# Shaping a nanobody against a GIY-YIG domain-containing protein

The target is a bacterial GIY-YIG domain-containing protein: MHYVYILKSEKDNRLYIGYSSDLKNRIKDHNEGLVGATKHRRPLELIYYEAYNDKKLAREREIQLKKFGSSYQGLIKRLKLK

The starting nanobody, numbered sequentially along its chain: QVQLVESGGGSVQAGGSLRLSCAASGSTSSILIMGWFRQAPGKEREGVAALFPVVDIAYYANSVKGRFTVSLDNAKNTVYLQMNSLKPEDTALYYCAANVGGLVRPLGAEDYDYWGQGTQVTVSA

Predicted structure:
Amino acid sequence: MHYVYILKSEKDNRLYIGYSSDLKNRIKDHNEGLVGATKHRRPLELIYYEAYNDKKLAREREIQLKKFGSSYQGLIKRLKLK
Amino acid sequence: QVQLVESGGGSVQAGGSLRLSCAASGSTSSILIMGWFRQAPGKEREGVAALFPVVDIAYYANSVKGRFTVSLDNAKNTVYLQMNSLKPEDTALYYCAANVGGLVRPLGAEDYDYWGQGTQVTVSA
Repeated sequence: MHYVYILKSEKDNRLYIGYSSDLKNRIKDHNEGLVGATKHRRPLELIYYEAYNDKKLAREREIQLKKFGSSYQGLIKRLKLK
Repeated sequence: QVQLVESGGGSVQAGGSLRLSCAASGSTSSILIMGWFRQAPGKEREGVAALFPVVDIAYYANSVKGRFTVSLDNAKNTVYLQMNSLKPEDTALYYCAANVGGLVRPLGAEDYDYWGQGTQVTVSA
């Protein structure tokens, strides 16, 4: 399985969007300071994920969400976030 | 729709153990996260533990870390809360909750859509 996930930083209250085939170990890596993009934003809390059978679909979904465009805004609206 | 039924509550002495169960039925394949919450008389409902069952990622309140464990029996669609080293302060009505599609803070009660009726846990000194 291939996961696209959203973390929330308790330090800055901003989101982080990522991809992993092993979400449990990836979250551990984030909170152990092993991911450069988030090491200064710890602790990070998992608040959402999507699962895909196809890595290409998961990577494309991640790319679209990271643009913070219509795909991201549609997700936030569908999940009742303003 | 998802229905949740808690069981396993009861009375124990301090230092004792209980195992709560939350049986889920209905559209259970859509459940993203399940949580355990508790409310003592005159207090606000608080998050205790939560599990993202598909990816096996758990969160715990600081007051219960090392004493409580959340787990899944996938075959029974049942989430457990194993409560060890119980204290009088753990006395509360315990609720199971689930969310099927929202952004959810694991221990944030307001982010959960489906709730059980609760099961009472009483810990005497």

All structures and binding effects here are computed, and none has been tested experimentally.

## 1. What does L32Q+F52W do?

The nanobody's Leu32 rests against target Tyr48 and Tyr49, and its Phe52 against target Leu46 and Tyr49.

Result: Predicted affinity rises, and this mutant becomes the parent sequence. Gln32 hydrogen-bonds to the target's Tyr49 backbone, while the larger Trp52 ring also reaches target Ile47. Either could explain the gain.

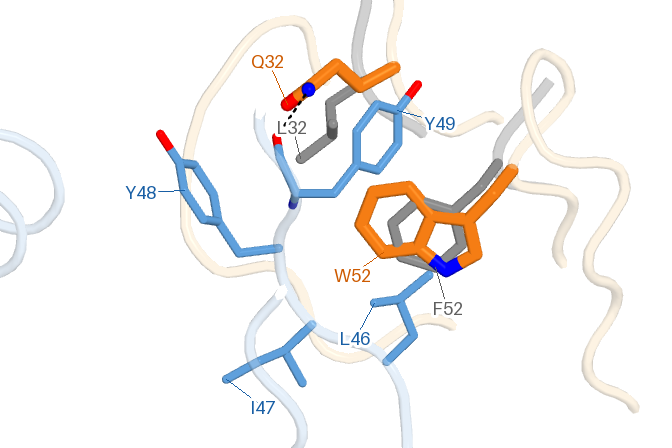
L32Q+F52W near target Leu46 to Tyr49, with old side chains gray, new ones orange and target residues blue. The close-ups each come from a single predicted structure, whose polar contacts are dashed; the text goes by what most predictions agree on, which may be fewer bonds.

## 2. How does V55R+G101Y+G102D fare?

Binder Val55 nestles against target Tyr3, Leu23 and Tyr49. Both glycines, in CDR3, skim target Leu79.

Result: The modelled interface deteriorates sharply, and no reliable binding pose emerges. Forcing a long, charged arginine into a hydrophobic patch is one plausible cause.

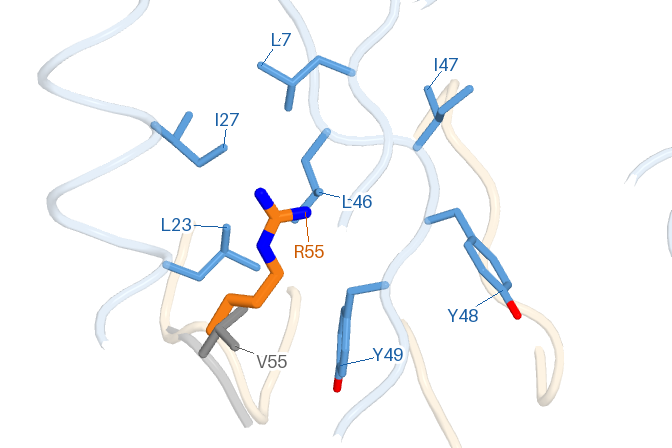
V55R overlaid on the parent's pose, near target Leu23, Leu46 and Tyr49.

## 3. What about D56E+Y59F+D113L?

Binder Asp56 and Asp113 form salt bridges with target Lys24 and Lys82, respectively. Binder Tyr59 hydrogen-bonds to the target's Leu46 backbone.

Result: Predicted affinity falls steeply. The salt bridges disappear, as does binder Gln32's hydrogen bond. Phe59 keeps its packing but lacks the bonding hydroxyl. Even conservative swaps can apparently undo precise polar contacts.

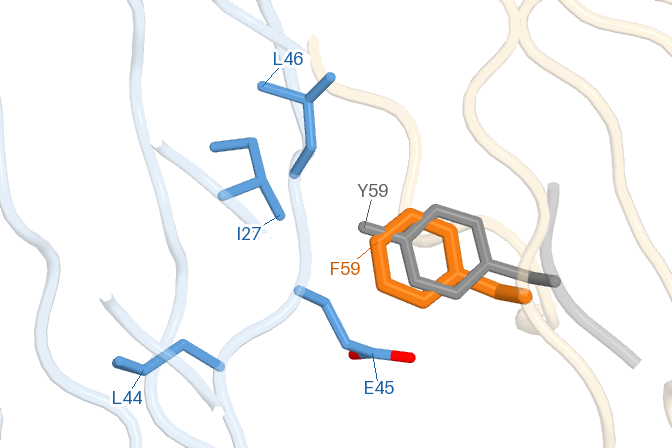
Y59F beside target Glu45 and Leu46.

## 4. What follows from W52K+Y59F?

In CDR2, Trp52 covers target Leu46, Ile47 and Tyr49, while Tyr59 lies against target Glu45 and Leu46.

Result: The pair is predicted to diminish binding greatly, and the nanobody cannot be placed with confidence. Lysine is probably a poor substitute for a broad aromatic surface, though the missing hydroxyl may also matter.

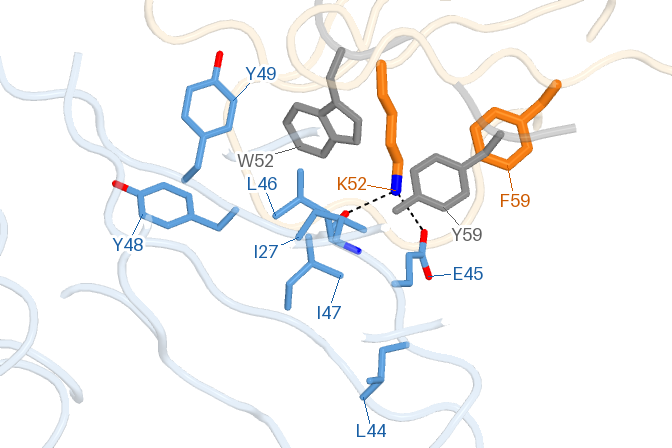
W52K+Y59F along target Leu44 to Tyr49.

## 5. What does V54L+I57L+G101Y change?

Binder Ile57 contacts target Leu23, Lys24 and Ile27. The nanobody's Val54 and Gly101 only graze the target.

Result: Predicted affinity falls far below the parent's. Leu54 gains packing against target Tyr49, Leu57 shifts to target Ile27 and Leu46, and Tyr101 adds little. Leucine's different branching may draw position 57 away from useful contacts.

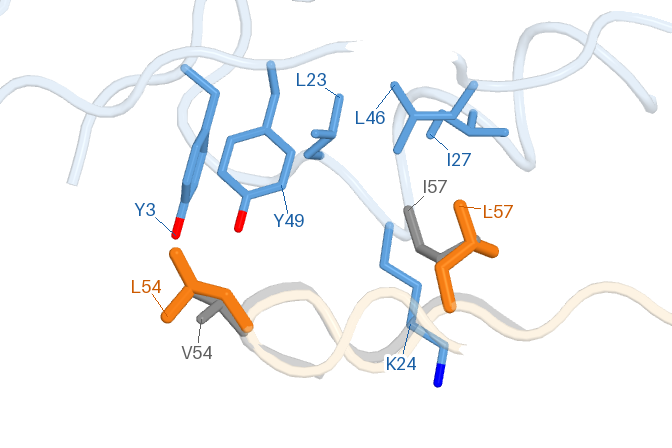
V54L and I57L near target Leu23, Ile27, Leu46 and Tyr49.

## 6. Where does V55A+G101S+D113Y lead?

Binder Val55 sits among target Tyr3, Leu23 and Tyr49. Target Lys82 pairs with binder Asp113 and brushes binder Gly101.

Result: The modelled interface deteriorates severely. Ala55 retains only target Leu23, Tyr113 loses the salt bridge, and binder Asp56 loses its backbone hydrogen bond. New packing by binder Val54 seemingly cannot compensate.

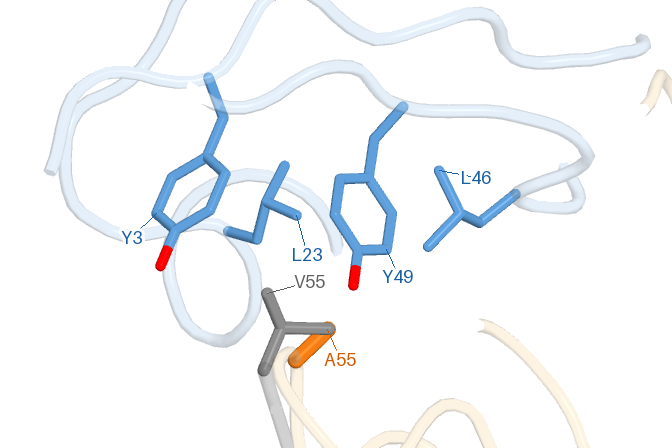
V55A among target Tyr3, Leu23 and Tyr49.

## 7. How does Q32K+V54Y+V104I compare?

Binder Gln32 and Val104 hydrogen-bond to the target backbone at Tyr49 and Ile47, respectively. Binder Val54 lies at the interface's edge.

Result: Predicted affinity holds about level, and the parent sequence stays. Lys32 and Ile104 preserve those bonds, and Tyr54 remains peripheral. Position 104 bonds through its own backbone, which may explain its tolerance.

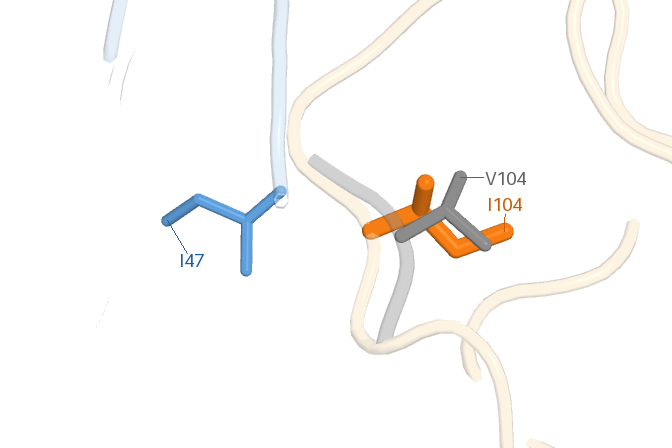
V104I beside target Ile47.

## 8. What happens with I57P+R105H+P106D?

Binder Ile57 leans on the target helix carrying Lys24. In CDR3, Pro106 presses against target Glu45, which Arg105 lightly touches.

Result: These mutations are predicted to diminish binding drastically, leaving no trustworthy pose. Proline could distort CDR2, and Asp106 could repel the similarly charged Glu45.

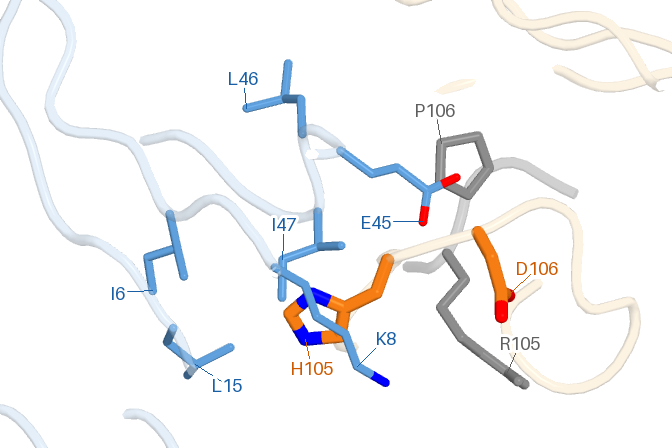
R105H and P106D overlaid on the parent's pose, near target Lys8, Glu45 and Ile47.

## 9. What does L103I+E110K do?

Binder Leu103 lies against target Ile47, Tyr48 and Leu79, while binder Glu110 has no lasting contact.

Result: The modelled interface improves, and both mutations carry forward. Ile103 keeps those partners and adds target Ile76, suggesting a closer hydrophobic fit. Lys110 makes no stable contact, though its charge could contribute.

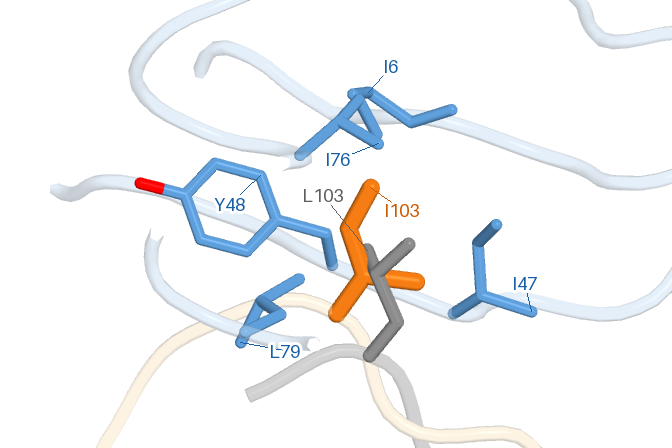
L103I among target Ile47, Tyr48, Ile76 and Leu79.

## 10. How does I57L+G102H fare?

Binder Ile57 rests on target Leu23 and Lys24. Binder Gly102 skims target Ile47, Tyr48 and Leu79.

Result: Predicted affinity falls sharply. Leu57 again moves to target Ile27 and Leu46, binder Val55 loses target Tyr49, and His102 makes only glancing contacts. The repeated shift casts suspicion on leucine, although I57L is never tested alone.

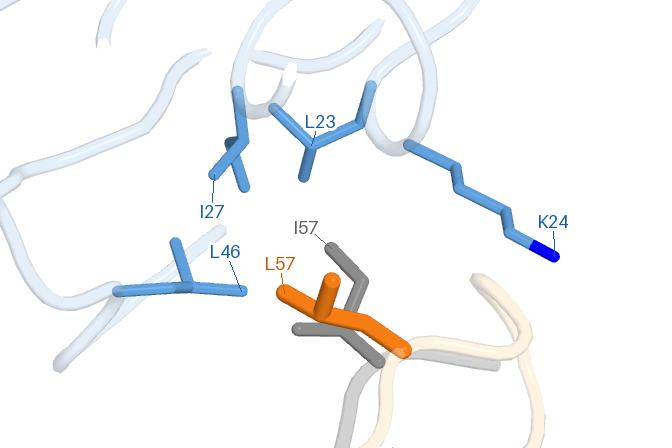
I57L near target Leu23, Lys24, Ile27 and Leu46.

## 11. What about D56S+Y59F+G101Y?

The nanobody's Asp56 holds target Lys24, its Tyr59 bonds to the target's Leu46 backbone, and its Gly101 grazes target Leu79 and Lys82.

Result: The modelled interface deteriorates badly. Tyr101 gains hydrogen bonds to target Arg78 and Lys82, but Ser56 and Phe59 give up their polar contacts, which probably matter more.

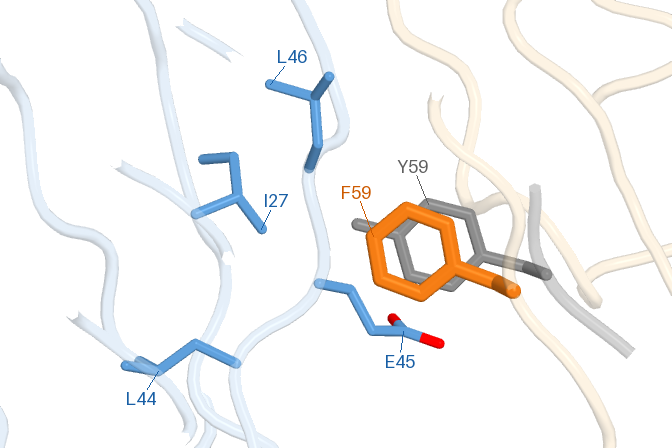
Y59F near target Ile27, Glu45 and Leu46.

## 12. What follows from G101D+G108R+D111S?

In CDR3, Gly101 just reaches target Leu79 and Lys82. Neither Gly108 nor Asp111 engages the target consistently.

Result: This mutant is predicted to boost binding and becomes the parent sequence. The loop gathers around target Lys82: Asp101 forms a salt bridge, Ser111 packs against it, and Ile103 adds a backbone hydrogen bond while trading target Ile47 for Arg78. An acid plausibly suits this basic patch.

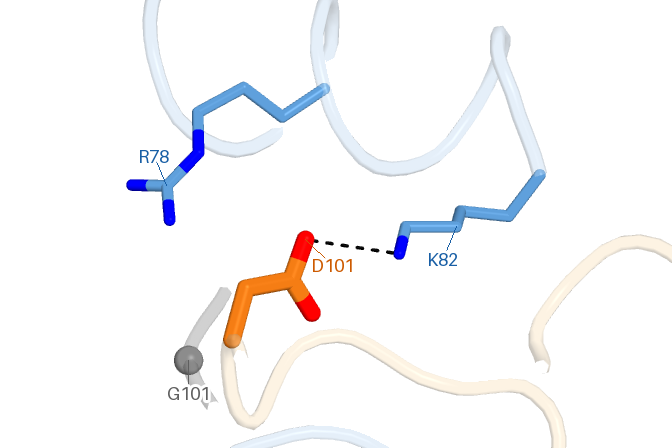
G101D beside target Arg78 and Lys82.

## 13. What does R108K+D113A change?

Binder Arg108 and Asp113 now make only slight contact with target Lys82.

Result: Predicted affinity falls. Neither replacement keeps a steady contact. Nearby, binder Ile103 loses its backbone hydrogen bond, and binder Arg105 and Ser111 lose packing. The replaced residues may help position the loop.

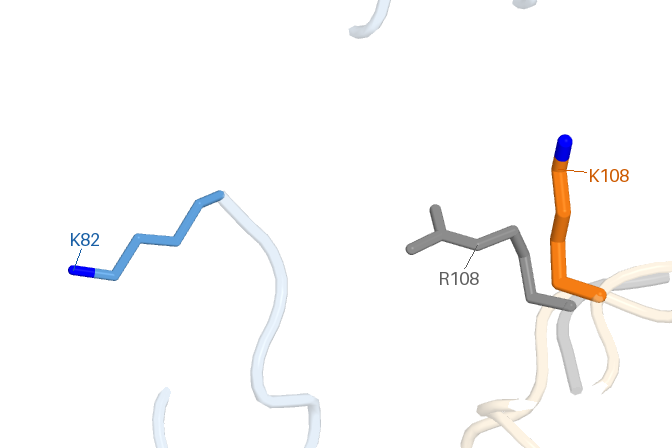
R108K near target Lys82.

## 14. Where does I33V+V54R+P106V lead?

Binder Pro106 sits against target Glu45, binder Val54 brushes target Tyr49, and binder Ile33 has no regular partner.

Result: Predicted affinity rises, and all three mutations are kept. Val106 retains the packing and adds a backbone hydrogen bond to Glu45, perhaps because valine has the amide hydrogen that proline lacks. Val33 and Arg54 gain no contacts but could act indirectly. Binder Trp52 gives up a hydrogen bond to the target's Leu46 backbone.

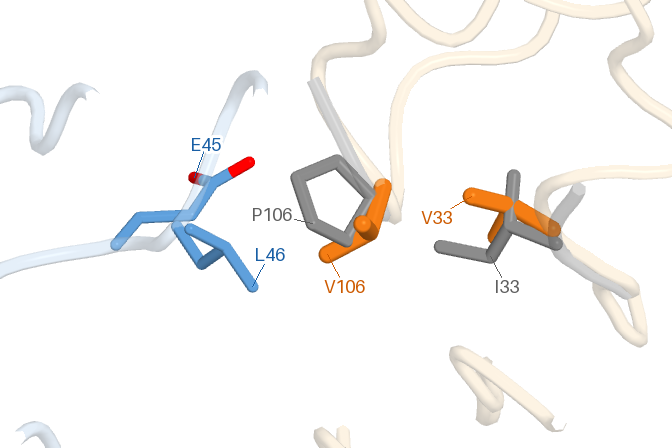
P106V and I33V, with target Glu45 and Leu46.

## 15. What happens with R105P+R108H+S111A?

Binder Arg105 now forms a salt bridge with target Glu45 and contacts target Leu79 and the like-charged Lys8. Target Lys82 rests against binder Ser111 and grazes binder Arg108.

Result: The modelled interface deteriorates substantially. Pro105 meets target Leu81 instead, His108 and Ala111 hardly engage, and binder Asp101 and Ile103 release Lys82. The loop appears to rearrange.

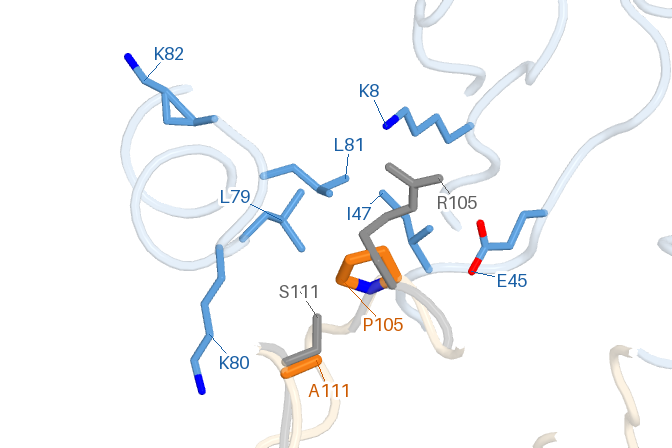
R105P and S111A near target Glu45, Leu79, Leu81 and Lys82.

## 16. How does W52F+R54V+D101G compare?

Each mutation restores a starting residue. Binder Trp52 covers target Leu46, Ile47 and Tyr49, binder Arg54 skims that tyrosine, and binder Asp101 pairs with target Arg78 and Lys82.

Result: The reversions are predicted to diminish binding. Phe52 no longer reaches Ile47, Gly101 cannot form salt bridges, and binder Ile103 lets go of Lys82. Any of these losses could contribute.

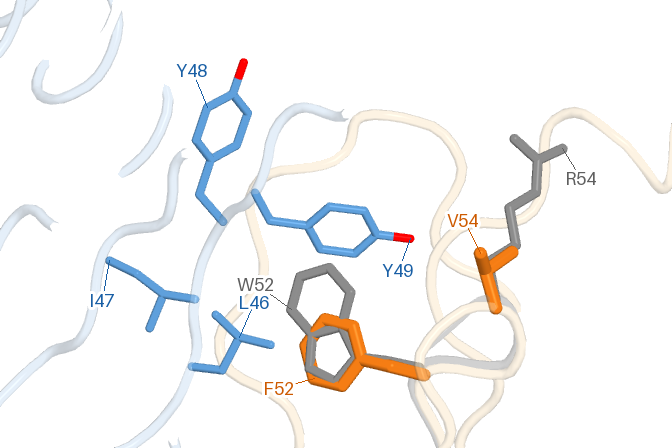
W52F and R54V along target Leu46 to Tyr49.

## What this target wants from a binder

The best design is mutant 14, carrying L32Q+I33V+F52W+V54R+G101D+L103I+P106V+G108R+E110K+D111S. Its predicted affinity is far above the starting nanobody's, and its interface is modelled with confidence.

Its sequence: QVQLVESGGGSVQAGGSLRLSCAASGSTSSIQVMGWFRQAPGKEREGVAALWPRVDIAYYANSVKGRFTVSLDNAKNTVYLQMNSLKPEDTALYYCAANVDGIVRVLRAKSYDYWGQGTQVTVSA

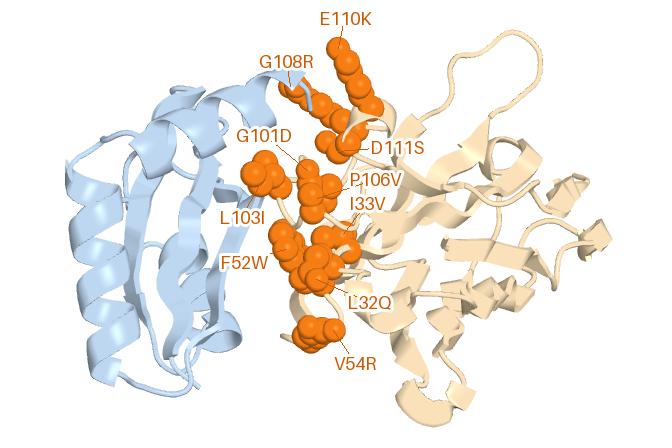
The whole complex, with the target pale blue, the nanobody pale orange and side chains that differ from the start as orange spheres.

Because every mutant combines mutations, preferences at single positions are inferences. In CDR2, the predictions favor a broad aromatic at 52 over the target's Leu46 to Tyr49 strand, and β-branched hydrophobic residues at 55 and 57 against target Leu23. They also favor Asp56 paired with target Lys24, and Tyr59 with its hydroxyl on the target backbone.

In CDR3, they favor an acid at 101 facing target Arg78 and Lys82, isoleucine at 103 against target Tyr48 and Leu79, and serine at 111 beside target Lys82. Binder Arg105 complements target Glu45, while valines at 104 and 106 make backbone hydrogen bonds along the strand.

The predictions argue against positive charge at 52 or 55, a smaller side chain at 55, leucine at 57, proline at 57 or 105, an acid at 106, and losing the polar contacts at 56 and 59.